The binder covers a patch of an HMA domain-containing protein from Eubacteriales where helices meet glycine-rich loops. This surface mixes acidic side chains, exposed backbone and a few nonpolar residues. The binder is a nanobody, with binding loops CDR1, CDR2 and CDR3.

Target sequence: MAGRTVKNRIEIGEKEVTALKNNPEIKNHQNITKTFKIGGLPGGQHDKEEIETYLSQINGVDKVVVNLEDSTVSVDFDPGAIHTDYLRGTLRSLGHDILG

Starting nanobody: EVQLVESGGGLVQAGGSLGLSCSASGLTSDGNRLGWYRQAPGKQREFVARIPQIGLAFYADTVKGRFTISRDNAKNTVYLQMNSLKPEDTAVYYCSSITRSGTVYWGQGTLVTVSS

Folding the sequences together gives this model.
Amino acid sequence: MAGRTVKNRIEIGEKEVTALKNNPEIKNHQNITKTFKIGGLPGGQHDKEEIETYLSQINGVDKVVVNLEDSTVSVDFDPGAIHTDYLRGTLRSLGHDILG
Amino acid sequence: EVQLVESGGGLVQAGGSLGLSCSASGLTSDGNRLGWYRQAPGKQREFVARIPQIGLAFYADTVKGRFTISRDNAKNTVYLQMNSLKPEDTAVYYCSSITRSGTVYWGQGTLVTVSS
């Protein structure tokens, strides 16, 4: 979903907004956040660091936060660059079941 | 049943090298994360290294650059090459396997003693 971001408007006037959205170097915040519930994380901080390091290297991923208390992984990413299913598959490849 | 058997522990002088291995049997599925933990006298067990079936090895900061973990998936064996050993590396080293659901299996441990 391009969201028409290329034409649309963050400017003091509409013309400035349109120019910003047409510039391929300027990203609008089209990222979404998906939170995955995964299997337990008995490695604690080290499970967290492994997941965050690996997922953060994926093109299109901006931020990864693992919450050890509820065993969740929240990923902020560009859905135009990667699908949620790729992130889900990556977590399974790292050895974690996806529960929700 | 899952069984993890470590070998290769022993006495080594500071600055030396030692290789550990862990033979795993009874692993029920892909995706098990194999790894090493250690426990020094009077201290809690601490993480050393872990390697998933596919993906990057991960290390504790205290061993990065000196230790290398690897695995042979066909043999269900994980290895820990320890170089530039220091007296503070003295510990019982435990092999571990963590399932996708977070269940942890431990080996019996192998003692590594690093003398000055």

Every statement about binding rests on a predicted interface, so structures and outcomes alike are computed, not measured. Residues are numbered sequentially along each chain rather than by an antibody scheme. The target's helices contribute H46, D47, E50, Y54 and R92 to L94 to the patch, and its loops contribute G39 to G43 and G95 to D97. Each mutant is made from, and compared with, the best design so far, called the current lead. Initially this is the starting nanobody, which cannot be placed on the target with confidence.

G102->P, in CDR3, is predicted to impair binding. Proline restricts the backbone where glycine allows it freedom, but neither design has a reliable bound structure, so no contact explains the loss.

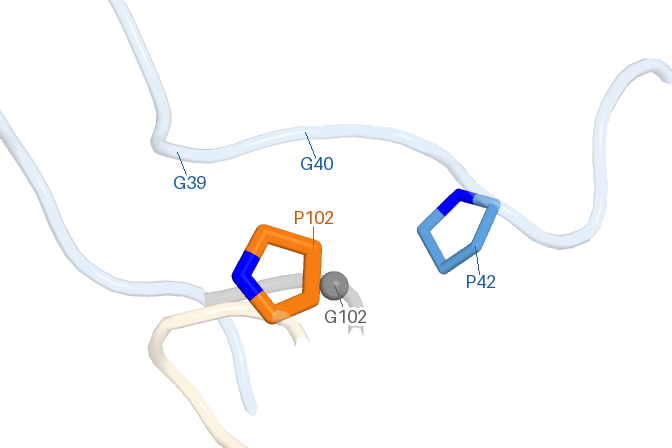
G102->P is shown near target G39, G40 and P42, with the old side chain gray, the new one orange and target residues blue, as in all close-ups. Each close-up shows one of several predicted models, with close polar atoms joined by dashes; the text follows the consensus of the predictions, so the two can differ.

With I54->L and F58->W in CDR2 and I98->V in CDR3, predicted affinity falls. These replacements keep their positions hydrophobic while changing shape or size. The binding mode remains uncertain, and their separate effects are unknown.

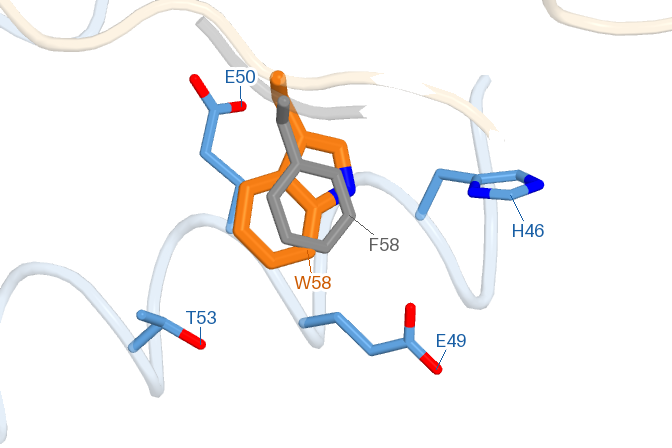
F58->W is shown with target H46, E49, E50 and T53.

R100->K, in CDR3, leaves predicted affinity about the same. One long, positively charged side chain takes the place of another, and the nanobody still has no well-defined position. The starting design remains the current lead.

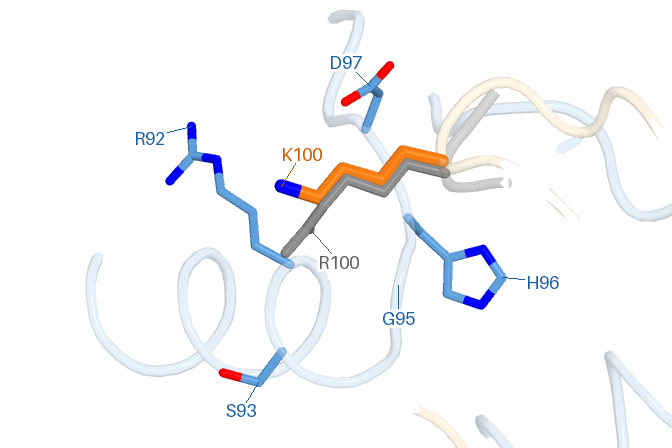
R100->K appears beside target R92, S93, G95, H96 and D97.

G102->R is expected to reduce affinity. Arginine and proline have little in common, which suggests that the small size or flexibility of glycine matters here, although there are no dependable contacts to support that inference.

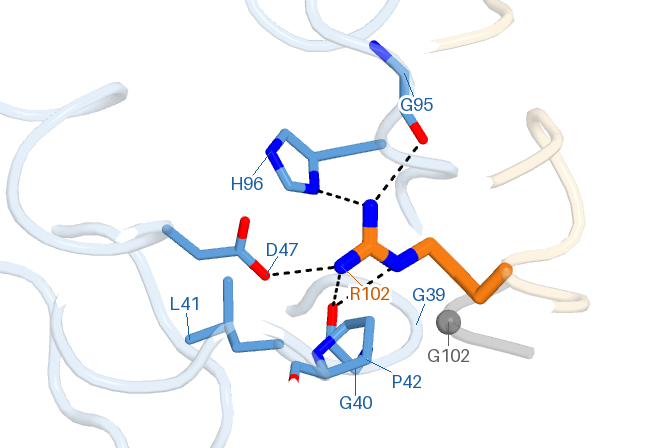
G102->R is drawn with target G39 to P42, D47, G95 and H96.

P52->V, in CDR2, is predicted to improve binding, and this mutant becomes the current lead. The proline design has no trustworthy contacts, whereas the nanobody now takes up a defined position with V52 resting against target L94. Valine offers a compact nonpolar partner for leucine and restores the backbone NH that proline lacks. Either effect could account for the gain.

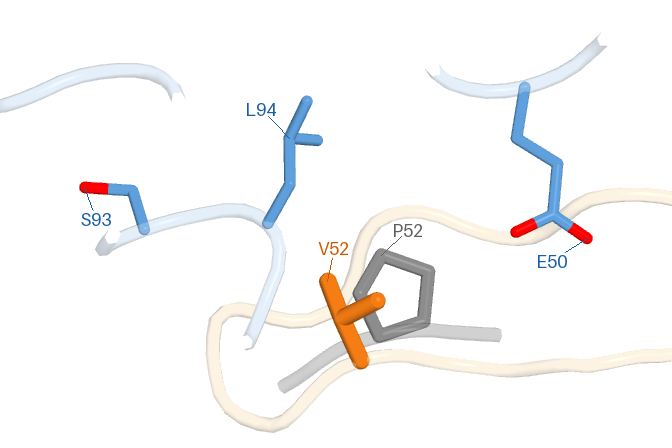
P52->V is shown with target E50, S93 and L94.

When R33->K in CDR1 is combined with F58->L and G102->N, predicted affinity falls sharply. In the current lead, binder R33 forms a salt bridge with target D47 and lies against target G95, hydrogen bonding to its backbone. Binder F58 rests on target E50, while binder G102 only grazes target G40 and P42. The mutant can no longer be placed reliably. Lysine keeps the charge but lacks the broad guanidinium group with which arginine reaches several partners, a plausible cost that cannot be separated from the other replacements.

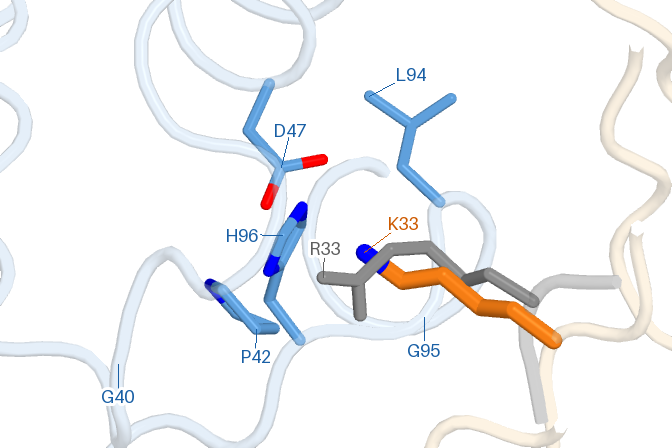
R33->K is drawn among target G40, P42, D47, L94, G95 and H96.

R100->G is expected to enhance affinity greatly and is carried forward. Binder R100 lies along target G95, H96 and D97 and hydrogen bonds to the backbone of target R92, but it also brings its positive charge close to that arginine. Glycine gives up these side-chain interactions and keeps the main-chain hydrogen bond with target D97. Elsewhere, binder R33 gains packing and a hydrogen bond with target H96, and the backbone of binder S101 gains a hydrogen bond to target D97. Removing a bulky, charged side chain may let its neighbours settle more favorably on the target loop.

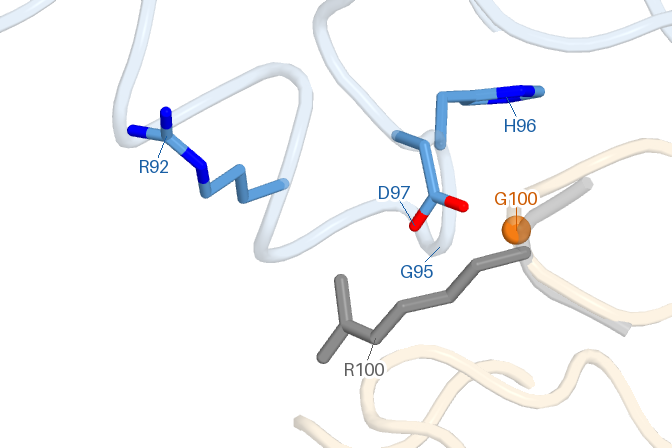
R100->G is shown with target R92, G95, H96 and D97.

Predicted affinity falls with G100->K, so glycine stays. Lysine keeps the main-chain bond with target D97 and adds packing along target G95 to D97, but the bond from binder S101 to target D97 disappears. The added contact apparently does not repay the cost of accommodating a long side chain.

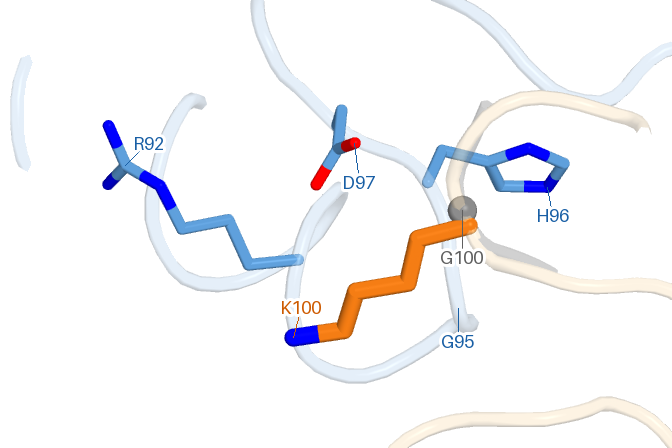
G100->K appears beside target R92, G95, H96 and D97.

R33->W is predicted to impair binding severely. Arginine links this CDR1 position to target D47, G95 and H96, and with tryptophan there is no credible bound arrangement. The rigid, neutral ring cannot form the salt bridge and is unlikely to reproduce the hydrogen bonds. Because this replacement is made alone, it points directly to the importance of binder R33.

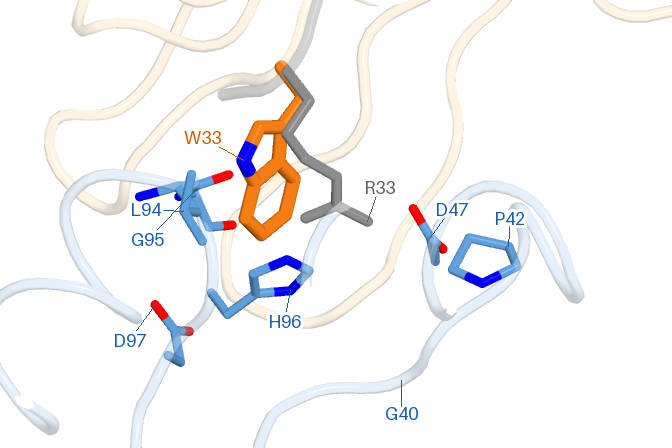
R33->W is laid onto the earlier design's pose, near target P42, D47, G95 and H96.

The CDR3 replacements T99->S, G100->R and V104->E together are expected to reduce affinity substantially. Binder residue 99 still just brushes target G95, and binder residue 104 still meets target P42. R100 regains its bond to the backbone of target R92, along with the nearby like charge, while the bonds from binder R33 to target H96 and from binder S101 to target D97 are lost. This largely reverses the contact changes seen with R100->G, although serine and glutamate may also contribute to the decline.

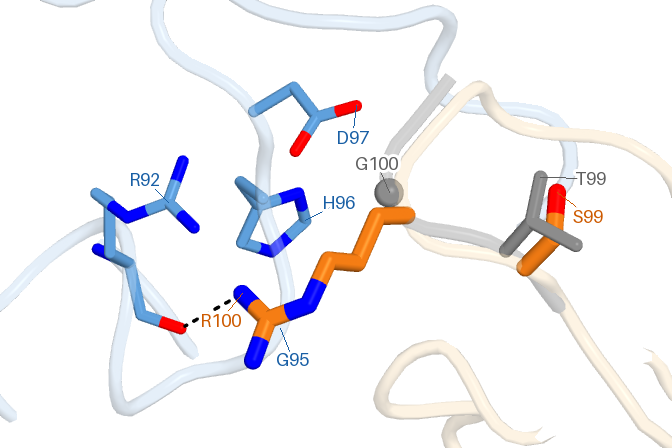
G100->R and T99->S are shown with target R92, G95, H96 and D97.

For the mutant carrying L56->Y and F58->Y in CDR2 along with G100->D, predicted affinity falls steeply. In the current lead, binder L56 lies against target Y54, binder F58 against target E50, and binder G100 bonds to the backbone of target D97. The mutant's placement is too uncertain to assign contacts. Aspartate might repel target D97, or tyrosine might crowd binder position 56, but neither is tested alone.

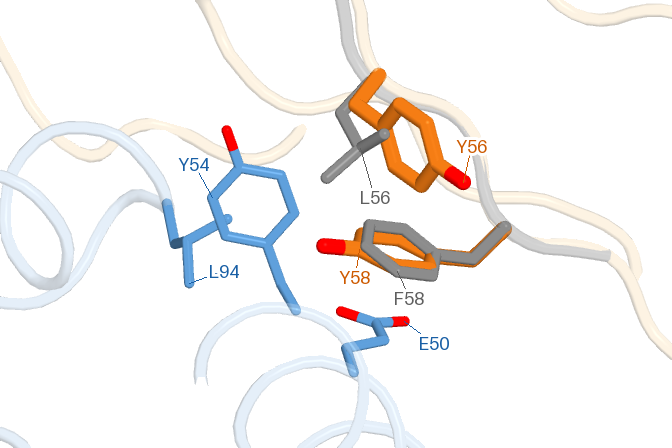
L56->Y and F58->Y are overlaid on the earlier design's pose, with target E50, Y54 and L94.

Combining R33->G, F58->Y and G100->L is predicted to impair binding greatly, and again no reliable complex emerges. Glycine removes the side chain that engages target D47, G95 and H96, while leucine adds bulk beside the main-chain bond to target D97. Both fit earlier losses at these positions, but the share due to each replacement is unknown.

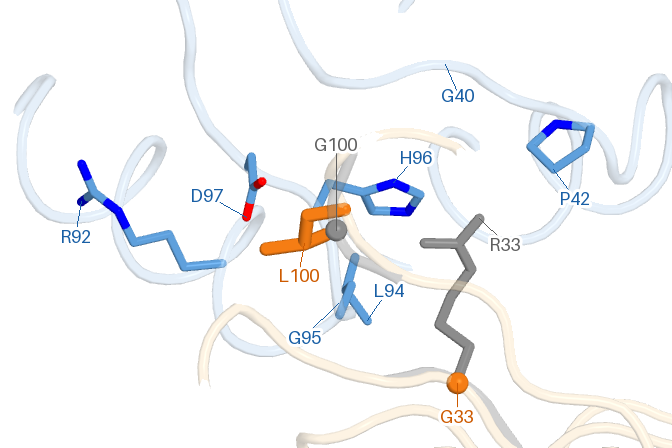
G100->L and R33->G are laid onto the earlier design's pose, near target P42, R92 and L94 to D97.

With L56->I, G100->K and V104->Q, predicted affinity rises, and all three pass into the current lead. Binder I56 keeps the contact with target Y54, and binder Q104 keeps that with target P42. K100 again lies along target G95 to D97 and retains its main-chain bond, while binder S101 loses its bond to target D97. Since G100->K alone is unfavorable, the gain presumably comes from I56, Q104 or the combination. Isoleucine may fit the tyrosine ring better, or glutamine may suit the surroundings of the proline, but their unchanged partners do not settle the question.

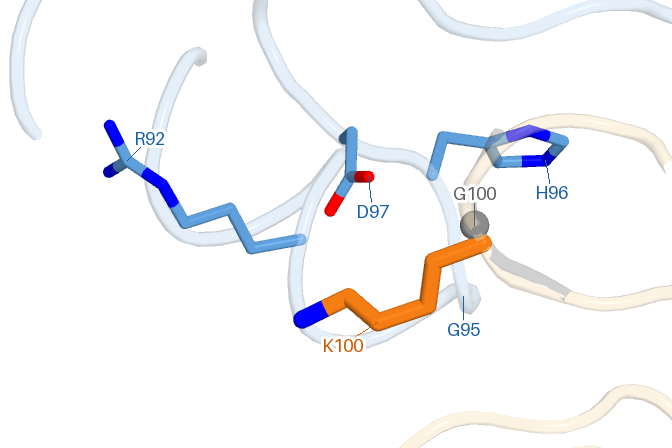
G100->K is drawn with target R92, G95, H96 and D97.

K100->R makes little difference to predicted affinity, and lysine is retained. Arginine preserves the main-chain bond with target D97, trades packing on target H96 for packing on target R92, and hydrogen bonds to the backbone of the latter. It also brings like charges together, which may cancel any benefit. The tie suggests that the earlier advantage of glycine involves more than relief of this particular repulsion.

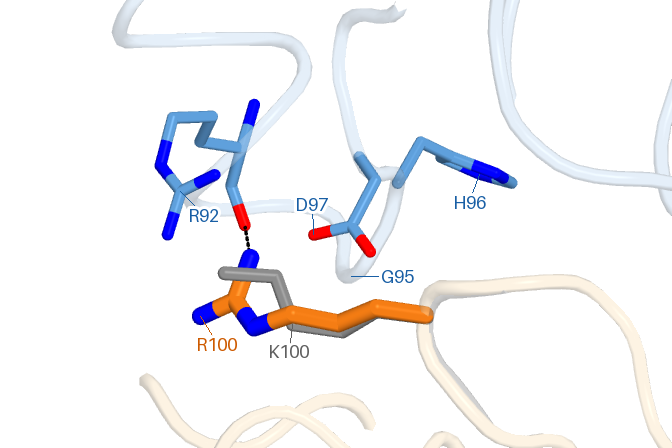
K100->R appears with target R92, G95, H96 and D97.

I54->L on its own is expected to reduce affinity. Both isomers sit against target S93, so the contacts do not explain the difference. The branching of isoleucine close to the backbone may better suit this part of CDR2.

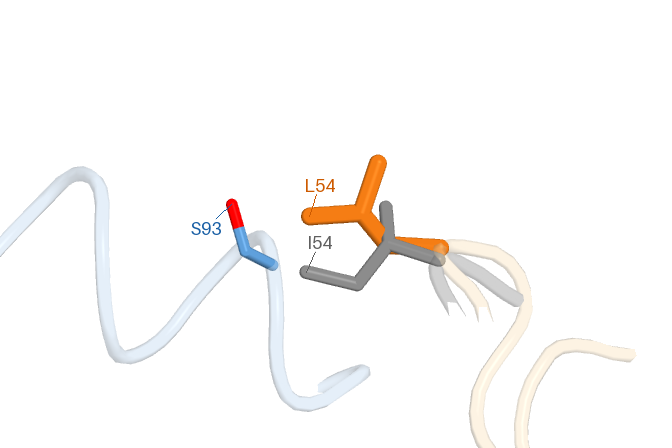
I54->L is shown beside target S93.

After F58->Y, predicted affinity is essentially unchanged, and the current lead keeps phenylalanine. Either ring lies against target E50, and the added hydroxyl gains no hydrogen bond. This tolerance makes tyrosine a less likely cause of the large losses in the earlier mutants that include it.

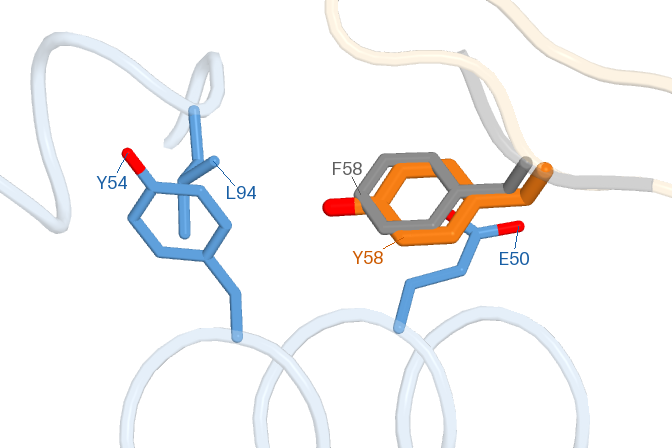
F58->Y is drawn with target E50, Y54 and L94.

F58->L is predicted to impair binding severely. Leucine loses the contact with target E50 and touches target H46 instead. Given that tyrosine is tolerated, the position appears to need the reach and flat face of an aromatic ring, which can cover the nonpolar stem of a glutamate. Hydrophobicity alone seems insufficient.

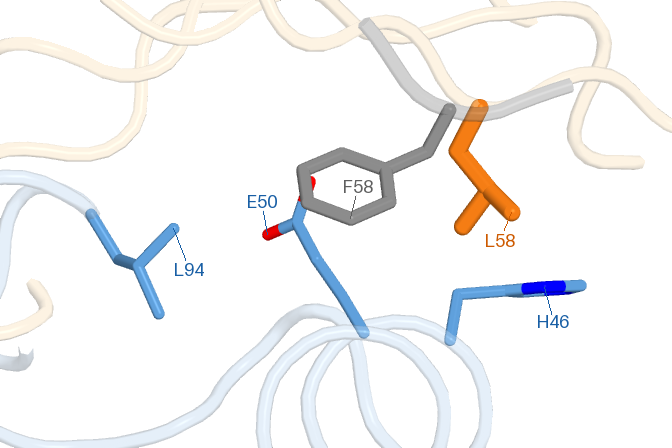
F58->L is shown with target H46, E50 and L94.

Together, I56->P, F58->L and G102->L are expected to reduce affinity greatly. In the current lead these positions meet target Y54, target E50 and, lightly, target G40 and P42, whereas the mutant has no dependable binding mode. F58->L is already damaging alone. Proline may also distort CDR2, and leucine may crowd CDR3, but those effects are not isolated.

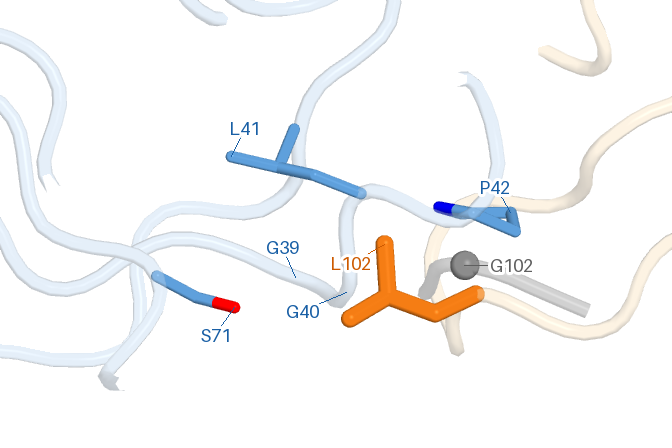
G102->L is overlaid on the earlier design's pose, with target G39 to P42 and S71.

The best design overall differs from the start by P52->V, L56->I, R100->K and V104->Q. Its predicted affinity is far higher than that of the starting nanobody, and its interface is modelled with confidence.

Final nanobody: EVQLVESGGGLVQAGGSLGLSCSASGLTSDGNRLGWYRQAPGKQREFVARIVQIGIAFYADTVKGRFTISRDNAKNTVYLQMNSLKPEDTAVYYCSSITKSGTQYWGQGTLVTVSS

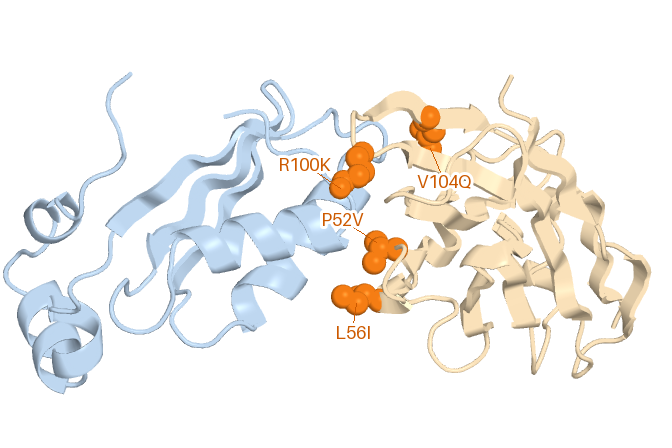
The whole final complex is shown with the target pale blue, the binder pale orange and the side chains that differ from the start as orange spheres.

Against this target, the predictions favor a binder that directs positive charge at the acidic helix. Binder R33 pairs with target D47 and hydrogen bonds to target G95 and H96, while binder R50, which is never varied, forms salt bridges with target D47 and E50. Around these, CDR2 does best with branched nonpolar side chains: V52 on target L94, I54 on target S93 and I56 on target Y54, though the benefit of I56 is not isolated. Binder position 58 calls for phenylalanine or tyrosine over target E50, and the unvaried framework residue F47 covers target H46.

In CDR3, the favored design pairs backbone with backbone, joining binder residue 100 to target D97 and binder S101 to target G40, while binder I98 and Q104 rest on target P42. Position 100 accepts lysine or arginine, but glycine does better in the direct comparisons and remains untested alongside I56 and Q104. On the binder, the predictions argue against replacing R33, against proline at 52 and leucine at 54 or 58, and, with less structural support, against giving up glycine at 102.